Student: The target is a glycosyltransferase subfamily 4-like N-terminal domain-containing protein from Pseudomonadota.

Target sequence: MRLALVRQRYSAYGGAERFIERALGALGGQGVAVTVLAREWIGDPGGLVRCDPFYVGRLWRDWGFARAVCREIARRPFDLVQSHERIDCCDIYRAGDGVHAQWLENRRAALGPLRRFGLALNPYHRYVLAAERRVFASPRLRAVICNSRMVRDEIRARSSSTTASIPRRFIRGCARRIARR

Starting minibinder: QRRRRRADEDEEDEEVIQFLRALIYVLEERLRRNAGRKDSREQQRFLRRVIRVARRAIRKFLQ

This is the structural model for those sequences.
Amino acid sequence: MRLALVRQRYSAYGGAERFIERALGALGGQGVAVTVLAREWIGDPGGLVRCDPFYVGRLWRDWGFARAVCREIARRPFDLVQSHERIDCCDIYRAGDGVHAQWLENRRAALGPLRRFGLALNPYHRYVLAAERRVFASPRLRAVICNSRMVRDEIRARSSSTTASIPRRFIRGCARRIARR
Amino acid sequence: QRRRRRADEDEEDEEVIQFLRALIYVLEERLRRNAGRKDSREQQRFLRRVIRVARRAIRKFLQ
């Protein structure tokens, strides 16, 4: 079984290698292989595919990475793709940064009319909103990992406007249960 | 007081548990869609074994 893990930057001490080692250890060597798709990393996670297209600025950076990753995933059959990035070619999306549309609504409420207009025209925020909508509308998406019920409810409300006939599962944190026996 | 060690480890455990739960869901859905289909009995047994191991691992994290 081949799994893909997508994130632009990985660090051996900041997550990916530790997560992969623990996840593979938990699966007990059941013939599961992980491929990491990233721009750069610290450490040697093994099975890495570098997706580091040229960019200037954050819009080109995020767009270029998403495009390169989805091309690579289209060339290679993976049984499951988990992404920390807003890409429409994943089975599992981890919404670690929450919902960008909600962040923008909250920010607009704190701004005067001129600044709200300038925010609405910001090319990067328009890109992120479009990418986010594409993730949640994607027929490939099966599960969303959320850090809170609030994030889950925000995503659910924004996903209901499409004719999504494909069920999606929301995975929430359970830290209290981990702290118990 | 010294909940720091537990907080860091709890976050790491939580991330793995979330991944394992998502994995189980996706594999169960695949088994449902392909019941009695072209997936070999060997492939179906493999997927069920991965699901079983993942569930056991979650229980250990939550004990």

Every structure and binding outcome here is computed rather than measured.

In the first trial, what affinity change is expected from the binder mutations Glu12Asp, Glu29Gln and Phe61Leu?

Tutor: None to speak of. Asp12 keeps the salt bridge to target Arg18 but only packs against Arg22, and Gln29 gives up the bridge to target Arg142. Position 61 is marginal either way. The lost bridges seem dispensable, and the starting design remains the baseline, our best so far.

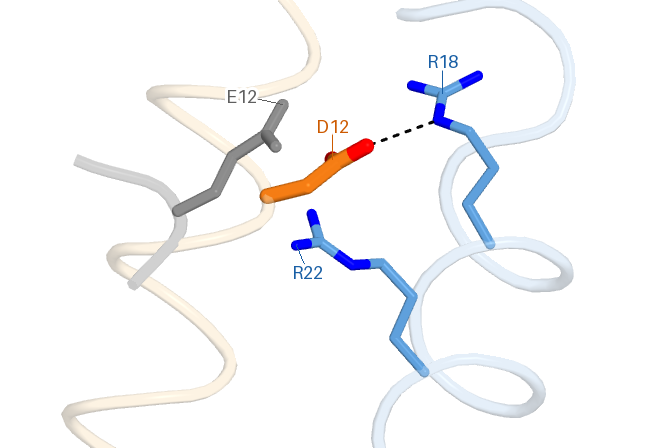
Glu12Asp beside target Arg18 and Arg22, with the old side chain gray, the new one orange and target residues blue. Dashes in these pictures mark polar contacts in a single prediction; the description keeps to bonds found in a majority of the models.

Student: Does Val53Ser leave predicted binding better or worse than the baseline?

Tutor: Neither; it looks about equal. Valine rests against target Leu27 and Gln30, while serine keeps only Leu27, suggesting that a small polar residue is tolerable here.

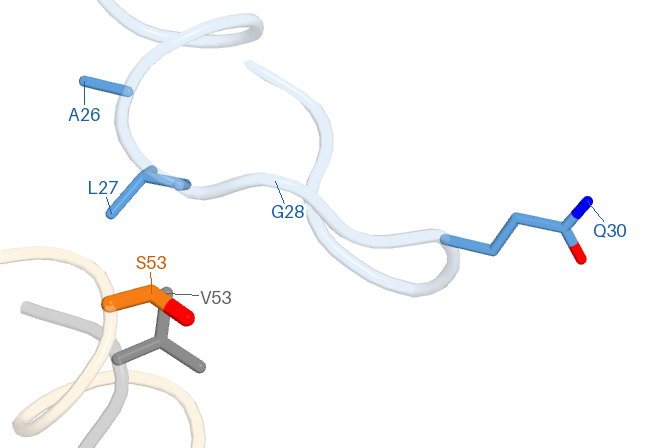
Val53Ser near target Ala26, Leu27 and Gln30.

Student: Is Glu12Asn with Val16Ala a neutral change?

Tutor: Yes, it is predicted to be neutral. Asn12 still lies against target Arg18 but loses the salt bridges to it and Arg22. Ala16 only grazes target Phe19, where valine packs. New contacts elsewhere may compensate.

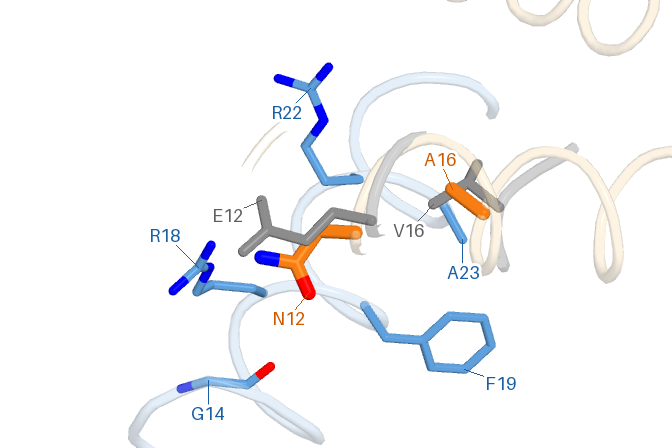
Glu12Asn and Val16Ala with target Arg18, Phe19 and Arg22.

Student: Where does a variant with Leu27Met, Glu29Lys and Val50Thr stand?

Tutor: Far behind the baseline in predicted binding. Met27 keeps leucine's contact with target Met1, but Thr50 loses valine's. Lys29 replaces the salt bridge to target Arg142 with no lasting contact. Charge reversal and poorer hydrophobic packing could both matter.

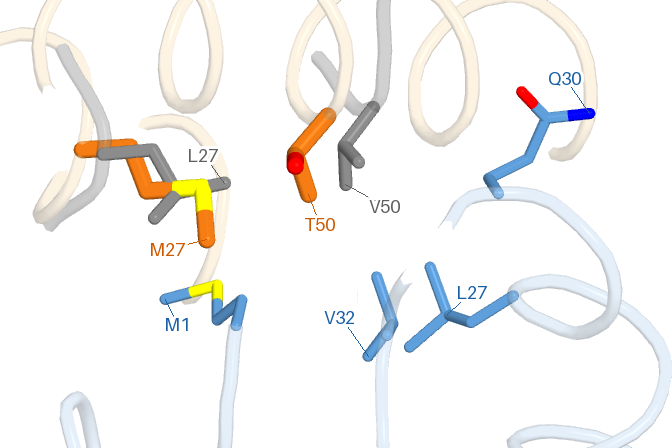
Val50Thr and Leu27Met near target Met1, Gln30 and Val32.

Student: Following Glu15Phe, Leu23Phe and Arg49Gln, how does the binder compare?

Tutor: It is predicted to bind worse. Phe15 leaves target Phe19 for Arg7 and His84, staying against Arg94. Phe23 reaches target Met1 and Leu3 as well as Leu27, while Gln49 loses the hydrogen bond to target Gln30. Extra aromatic packing apparently fails to offset the other changes.

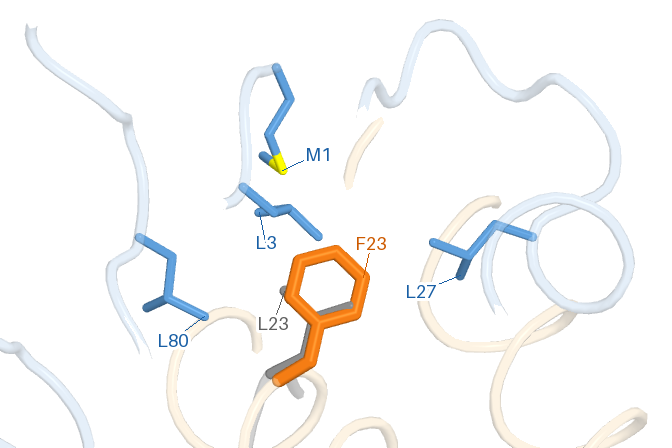
Leu23Phe among target Met1, Leu3, Leu27 and Leu80.

Student: Would Ala22Ile with Phe61Leu make a stronger or weaker binder?

Tutor: Weaker, by prediction. Alanine touches target Ile92, and isoleucine adds Ala143 and Ile145, but the binder shifts and its Glu14 loses target Gly173 and Cys174. Position 61 stays peripheral. Perhaps the larger side chain at 22 fits only by displacing the helix.

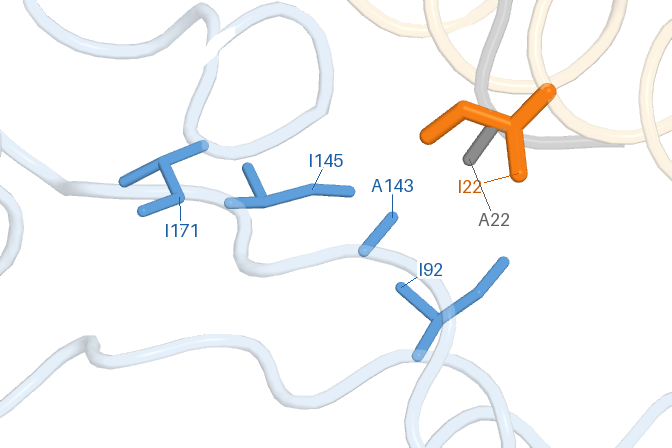
Ala22Ile beside target Ile92, Ala143 and Ile145.

Student: What is the expected affinity change for Leu23Pro?

Tutor: A decrease. Leucine packs against target Leu27, whereas proline merely brushes the surface. The pose moves, and binder Glu12 loses its bridge to target Arg22. Proline lacks the backbone hydrogen-bond donor a helix uses, so it probably distorts the first helix.

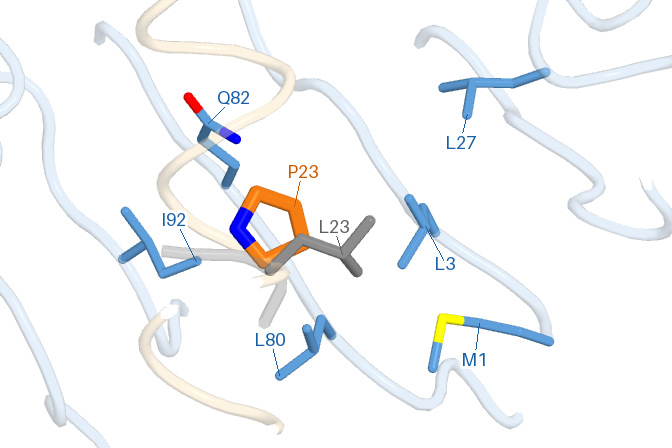
Leu23Pro with target Leu3, Leu27, Leu80, Gln82 and Ile92.

Student: Does Gln18Asp leave binding better or worse?

Tutor: Better, the prediction says. Glutamine's hydrogen bond to target Arg94 becomes a salt bridge, and packing against target Ile145 survives. A negative charge beside that arginine plausibly explains the gain, though binder Glu15 also picks up target Tyr10 and His84. Asp18 joins the baseline.

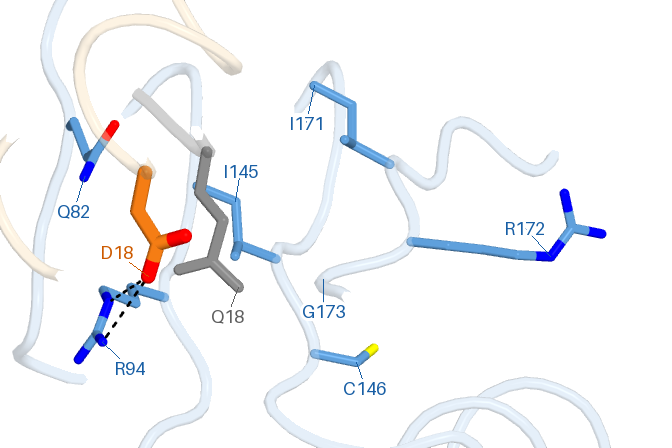
Gln18Asp near target Arg94, Ile145 and Gly173.

Student: Is Arg33Glu neutral for binding?

Tutor: Yes, as modelled. It removes a positive charge near target Arg169, but the glutamate finds no stable partner. That repulsion seems to cost little, and Arg33 stays.

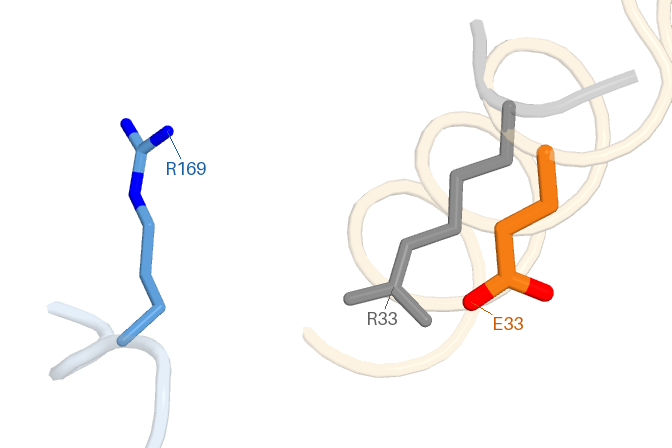
Arg33Glu with target Arg169.

Student: Where do Phe19Tyr, Arg21Val and Tyr25Phe put the binder?

Tutor: Far behind the baseline in computed binding. Tyr19 keeps target Leu5, Phe19 and Gln82 but loses Leu3 and Ala23. Val21 settles against target Ile171 and Ala175, and Phe25 trades target Ala143 for Arg169, Cys174 and Ile178. A hydroxyl may suit the largely hydrophobic patch around position 19 poorly, but this trial cannot isolate that.

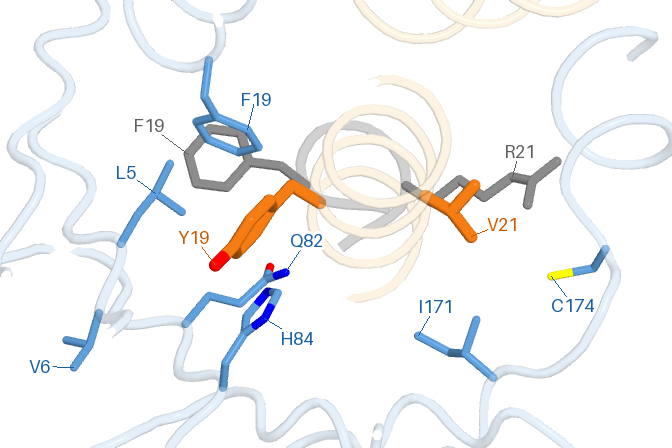
Phe19Tyr and Arg21Val near target Leu5, Phe19, Gln82 and Ile171.

Student: How does the binder compare after Glu15Thr, Arg21Leu and Ala22Phe?

Tutor: It is predicted to bind far worse. In the baseline, Glu15 forms a salt bridge with target Arg7 and a hydrogen bond with Tyr10, while binder Arg21 skims target Ile171 and binder Ala22 meets target Ile92. The variant has no reliable placement, so there are no new contacts to explain the drop. Crowding at 22 is only a guess.

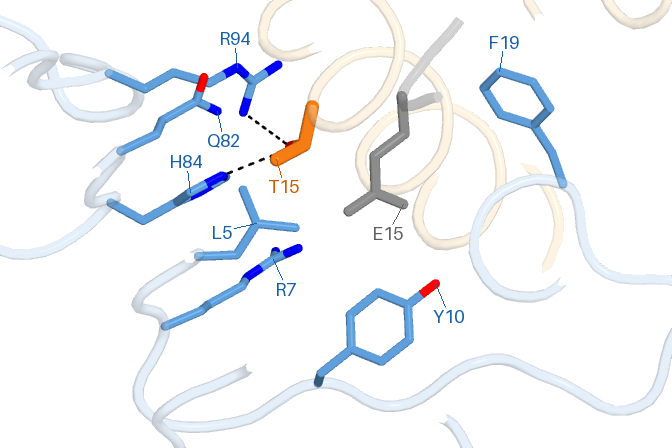
Glu15Thr with target Arg7, Tyr10, Phe19 and His84.

Student: With Phe46Trp and Val50Tyr, would you call it stronger or weaker?

Tutor: Stronger, as predicted. On the second helix, Trp46 keeps target Met1 and exchanges Gln30 for Asp79. Where Val50 hardly reaches the target, Tyr50 packs against its Met1, Gly31 and Val32 and hydrogen-bonds to the backbone of Met1 and Gly31. The pose shifts, and binder Arg30 gains a bridge to target Asp91. The larger aromatics likely fill unused space, and both enter the baseline.

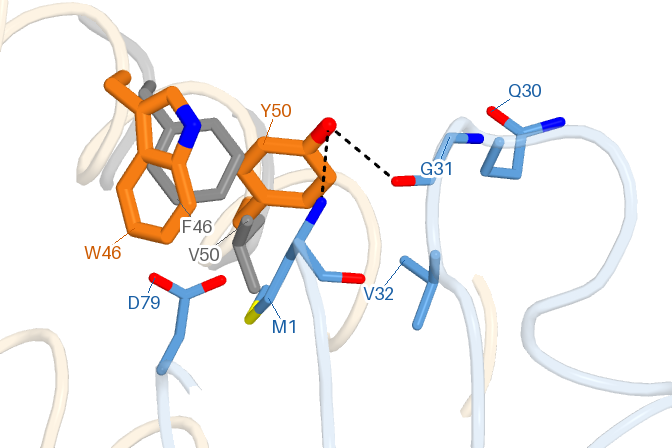
Val50Tyr and Phe46Trp near target Met1, Gly31, Val32 and Asp79, with the old binder laid onto the new pose.

Student: What affinity change is expected from Arg21Phe with Trp46Ile?

Tutor: A large decrease. Position 21 moves from target Ala175 to Ile171. Ile46 loses tryptophan's hold on target Met1 and Asp79, and neighbouring binder Tyr50 stops packing against target Gly31. Isoleucine may be too short, although either mutation could contribute.

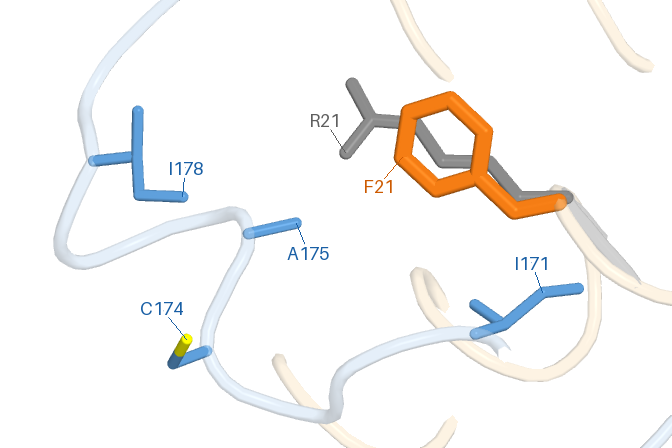
Arg21Phe beside target Ile171 and Ala175.

Student: Do Glu12Asn, Val16Ala and Tyr50Ile leave binding better or worse?

Tutor: Far worse in the prediction. Ile50 retains only target Val32, losing the backbone hydrogen bonds. The binder shifts, its Asn12 leaves target Arg18, and its Ala16 lies against target Phe19 and Ile20. The mutations at 12 and 16 are neutral together in the starting design, so suspicion falls on losing Tyr50, though the baseline differs.

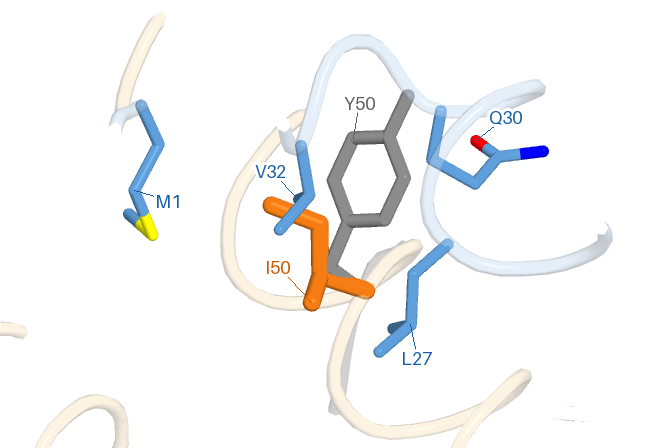
Tyr50Ile near target Met1 and Val32, with the old binder laid onto the new pose.

Student: Is Leu20Val with Tyr25Phe neutral?

Tutor: No, it is predicted to be detrimental. Val20 still meets target Leu27, and Phe25 still meets target Ala143 and Arg169. The contacts do not explain this loss.

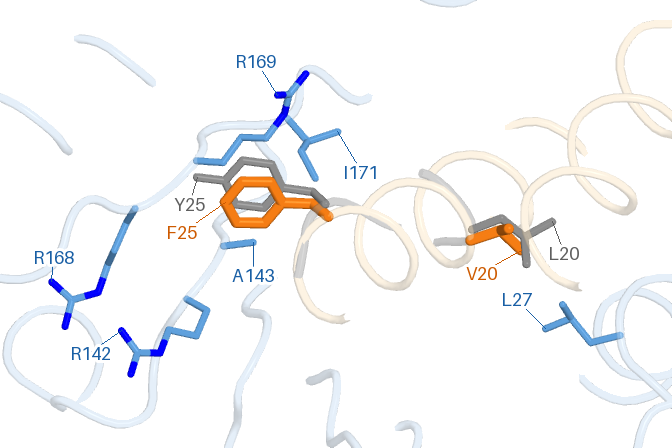
Tyr25Phe and Leu20Val with target Leu27, Ala143 and Arg169.

Student: Where does the Arg21Glu, Tyr25His and Tyr50Lys variant stand?

Tutor: Behind the baseline in modelled binding. Glu21 loses target Ala175, and His25 only grazes target Ala143 and Arg169. Lys50 keeps just the packing against target Met1, without tyrosine's hydrogen bonds. Each position loses contact, so the cost may be shared.

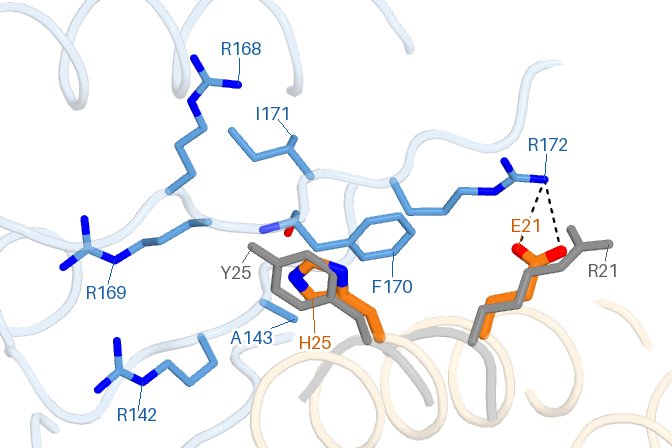
Tyr25His and Arg21Glu near target Arg142, Ala143 and Arg169.

Student: Following Glu12Asp, Asp18Ala and Leu23Met, how does the binder compare?

Tutor: It is predicted to bind better, and all three are carried forward. Asp12 keeps the bridge to target Arg18 and adds packing against Arg22, as does binder Val16. Met23 holds target Met1 and Leu80 but drops Leu3. Ala18 surrenders the bridge to target Arg94 and a hydrogen bond to the backbone of Cys174. These contacts leave the gain largely unexplained, but Asp18 is apparently replaceable in this setting.

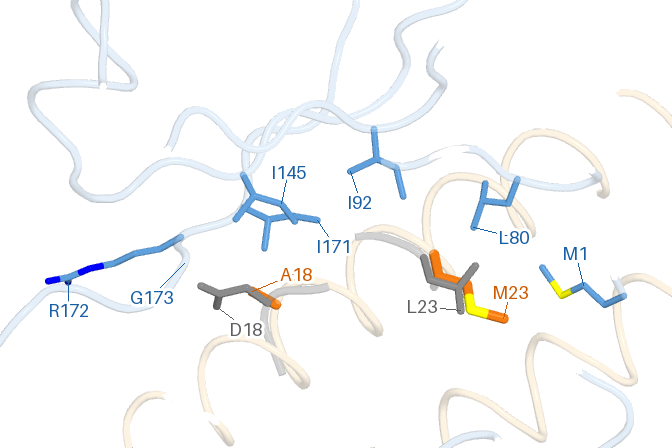
Asp18Ala and Leu23Met with target Met1, Leu80, Ile145 and Ile171.

Student: Would Glu29Gln make it stronger or weaker?

Tutor: Neither; predicted binding is comparable. The salt bridge to target Arg142 becomes a hydrogen bond with packing, which seems to serve equally well. The baseline keeps Glu29.

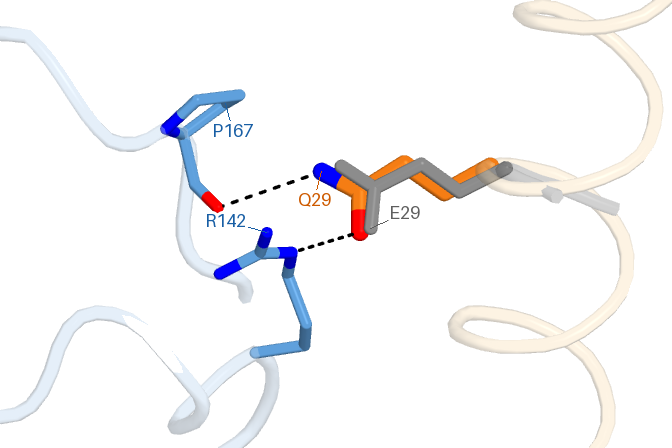
Glu29Gln beside target Arg142 and Pro167.

Student: Which design is best overall?

Tutor: The one carrying Glu12Asp, Gln18Ala, Leu23Met, Phe46Trp and Val50Tyr. It is predicted to bind far better than the start, with a confidently modelled interface.

Final sequence: QRRRRRADEDEDDEEVIAFLRAMIYVLEERLRRNAGRKDSREQQRWLRRYIRVARRAIRKFLQ

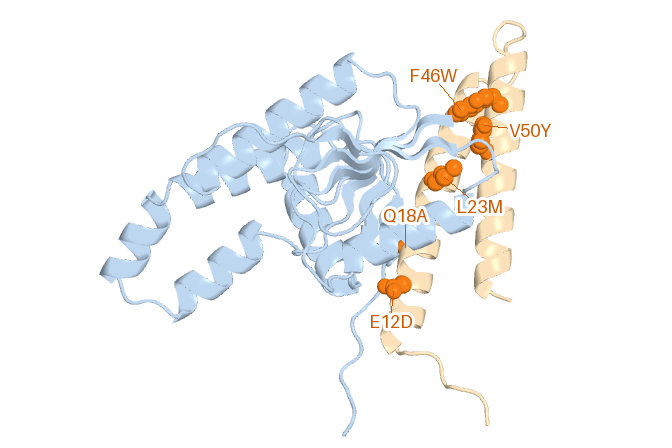
The final complex, with the target pale blue, the binder pale orange and side chains that differ from the start as orange spheres.

Student: What does this target want from a binder?

Tutor: The predictions favor large aromatics on the second helix: Trp46 against target Met1 and Asp79, and Tyr50 hydrogen-bonding to the target backbone at Met1 and Gly31. Every later variant replacing either fares worse, though always alongside other mutations.

On the first helix, they favor a hydrophobic face, with Phe19 against target Leu3, Leu5 and Phe19, Leu20 against target Leu27, a small Ala22 against target Ile92, and Met23 against target Met1 and Leu80. Acidic binder residues at 12, 13 and 15 complement target Arg18, Arg22 and Arg94, and binder Arg30 pairs with target Asp91. Individual salt bridges look negotiable, since binder positions 12, 18 and 29 each accept an uncharged residue in some setting.

The predictions disfavor proline at binder position 23. Less certainly, because the mutations come in groups, they also disfavor bulk at 22, tyrosine at 19, lysine at 29, and replacing Arg21 or Tyr25.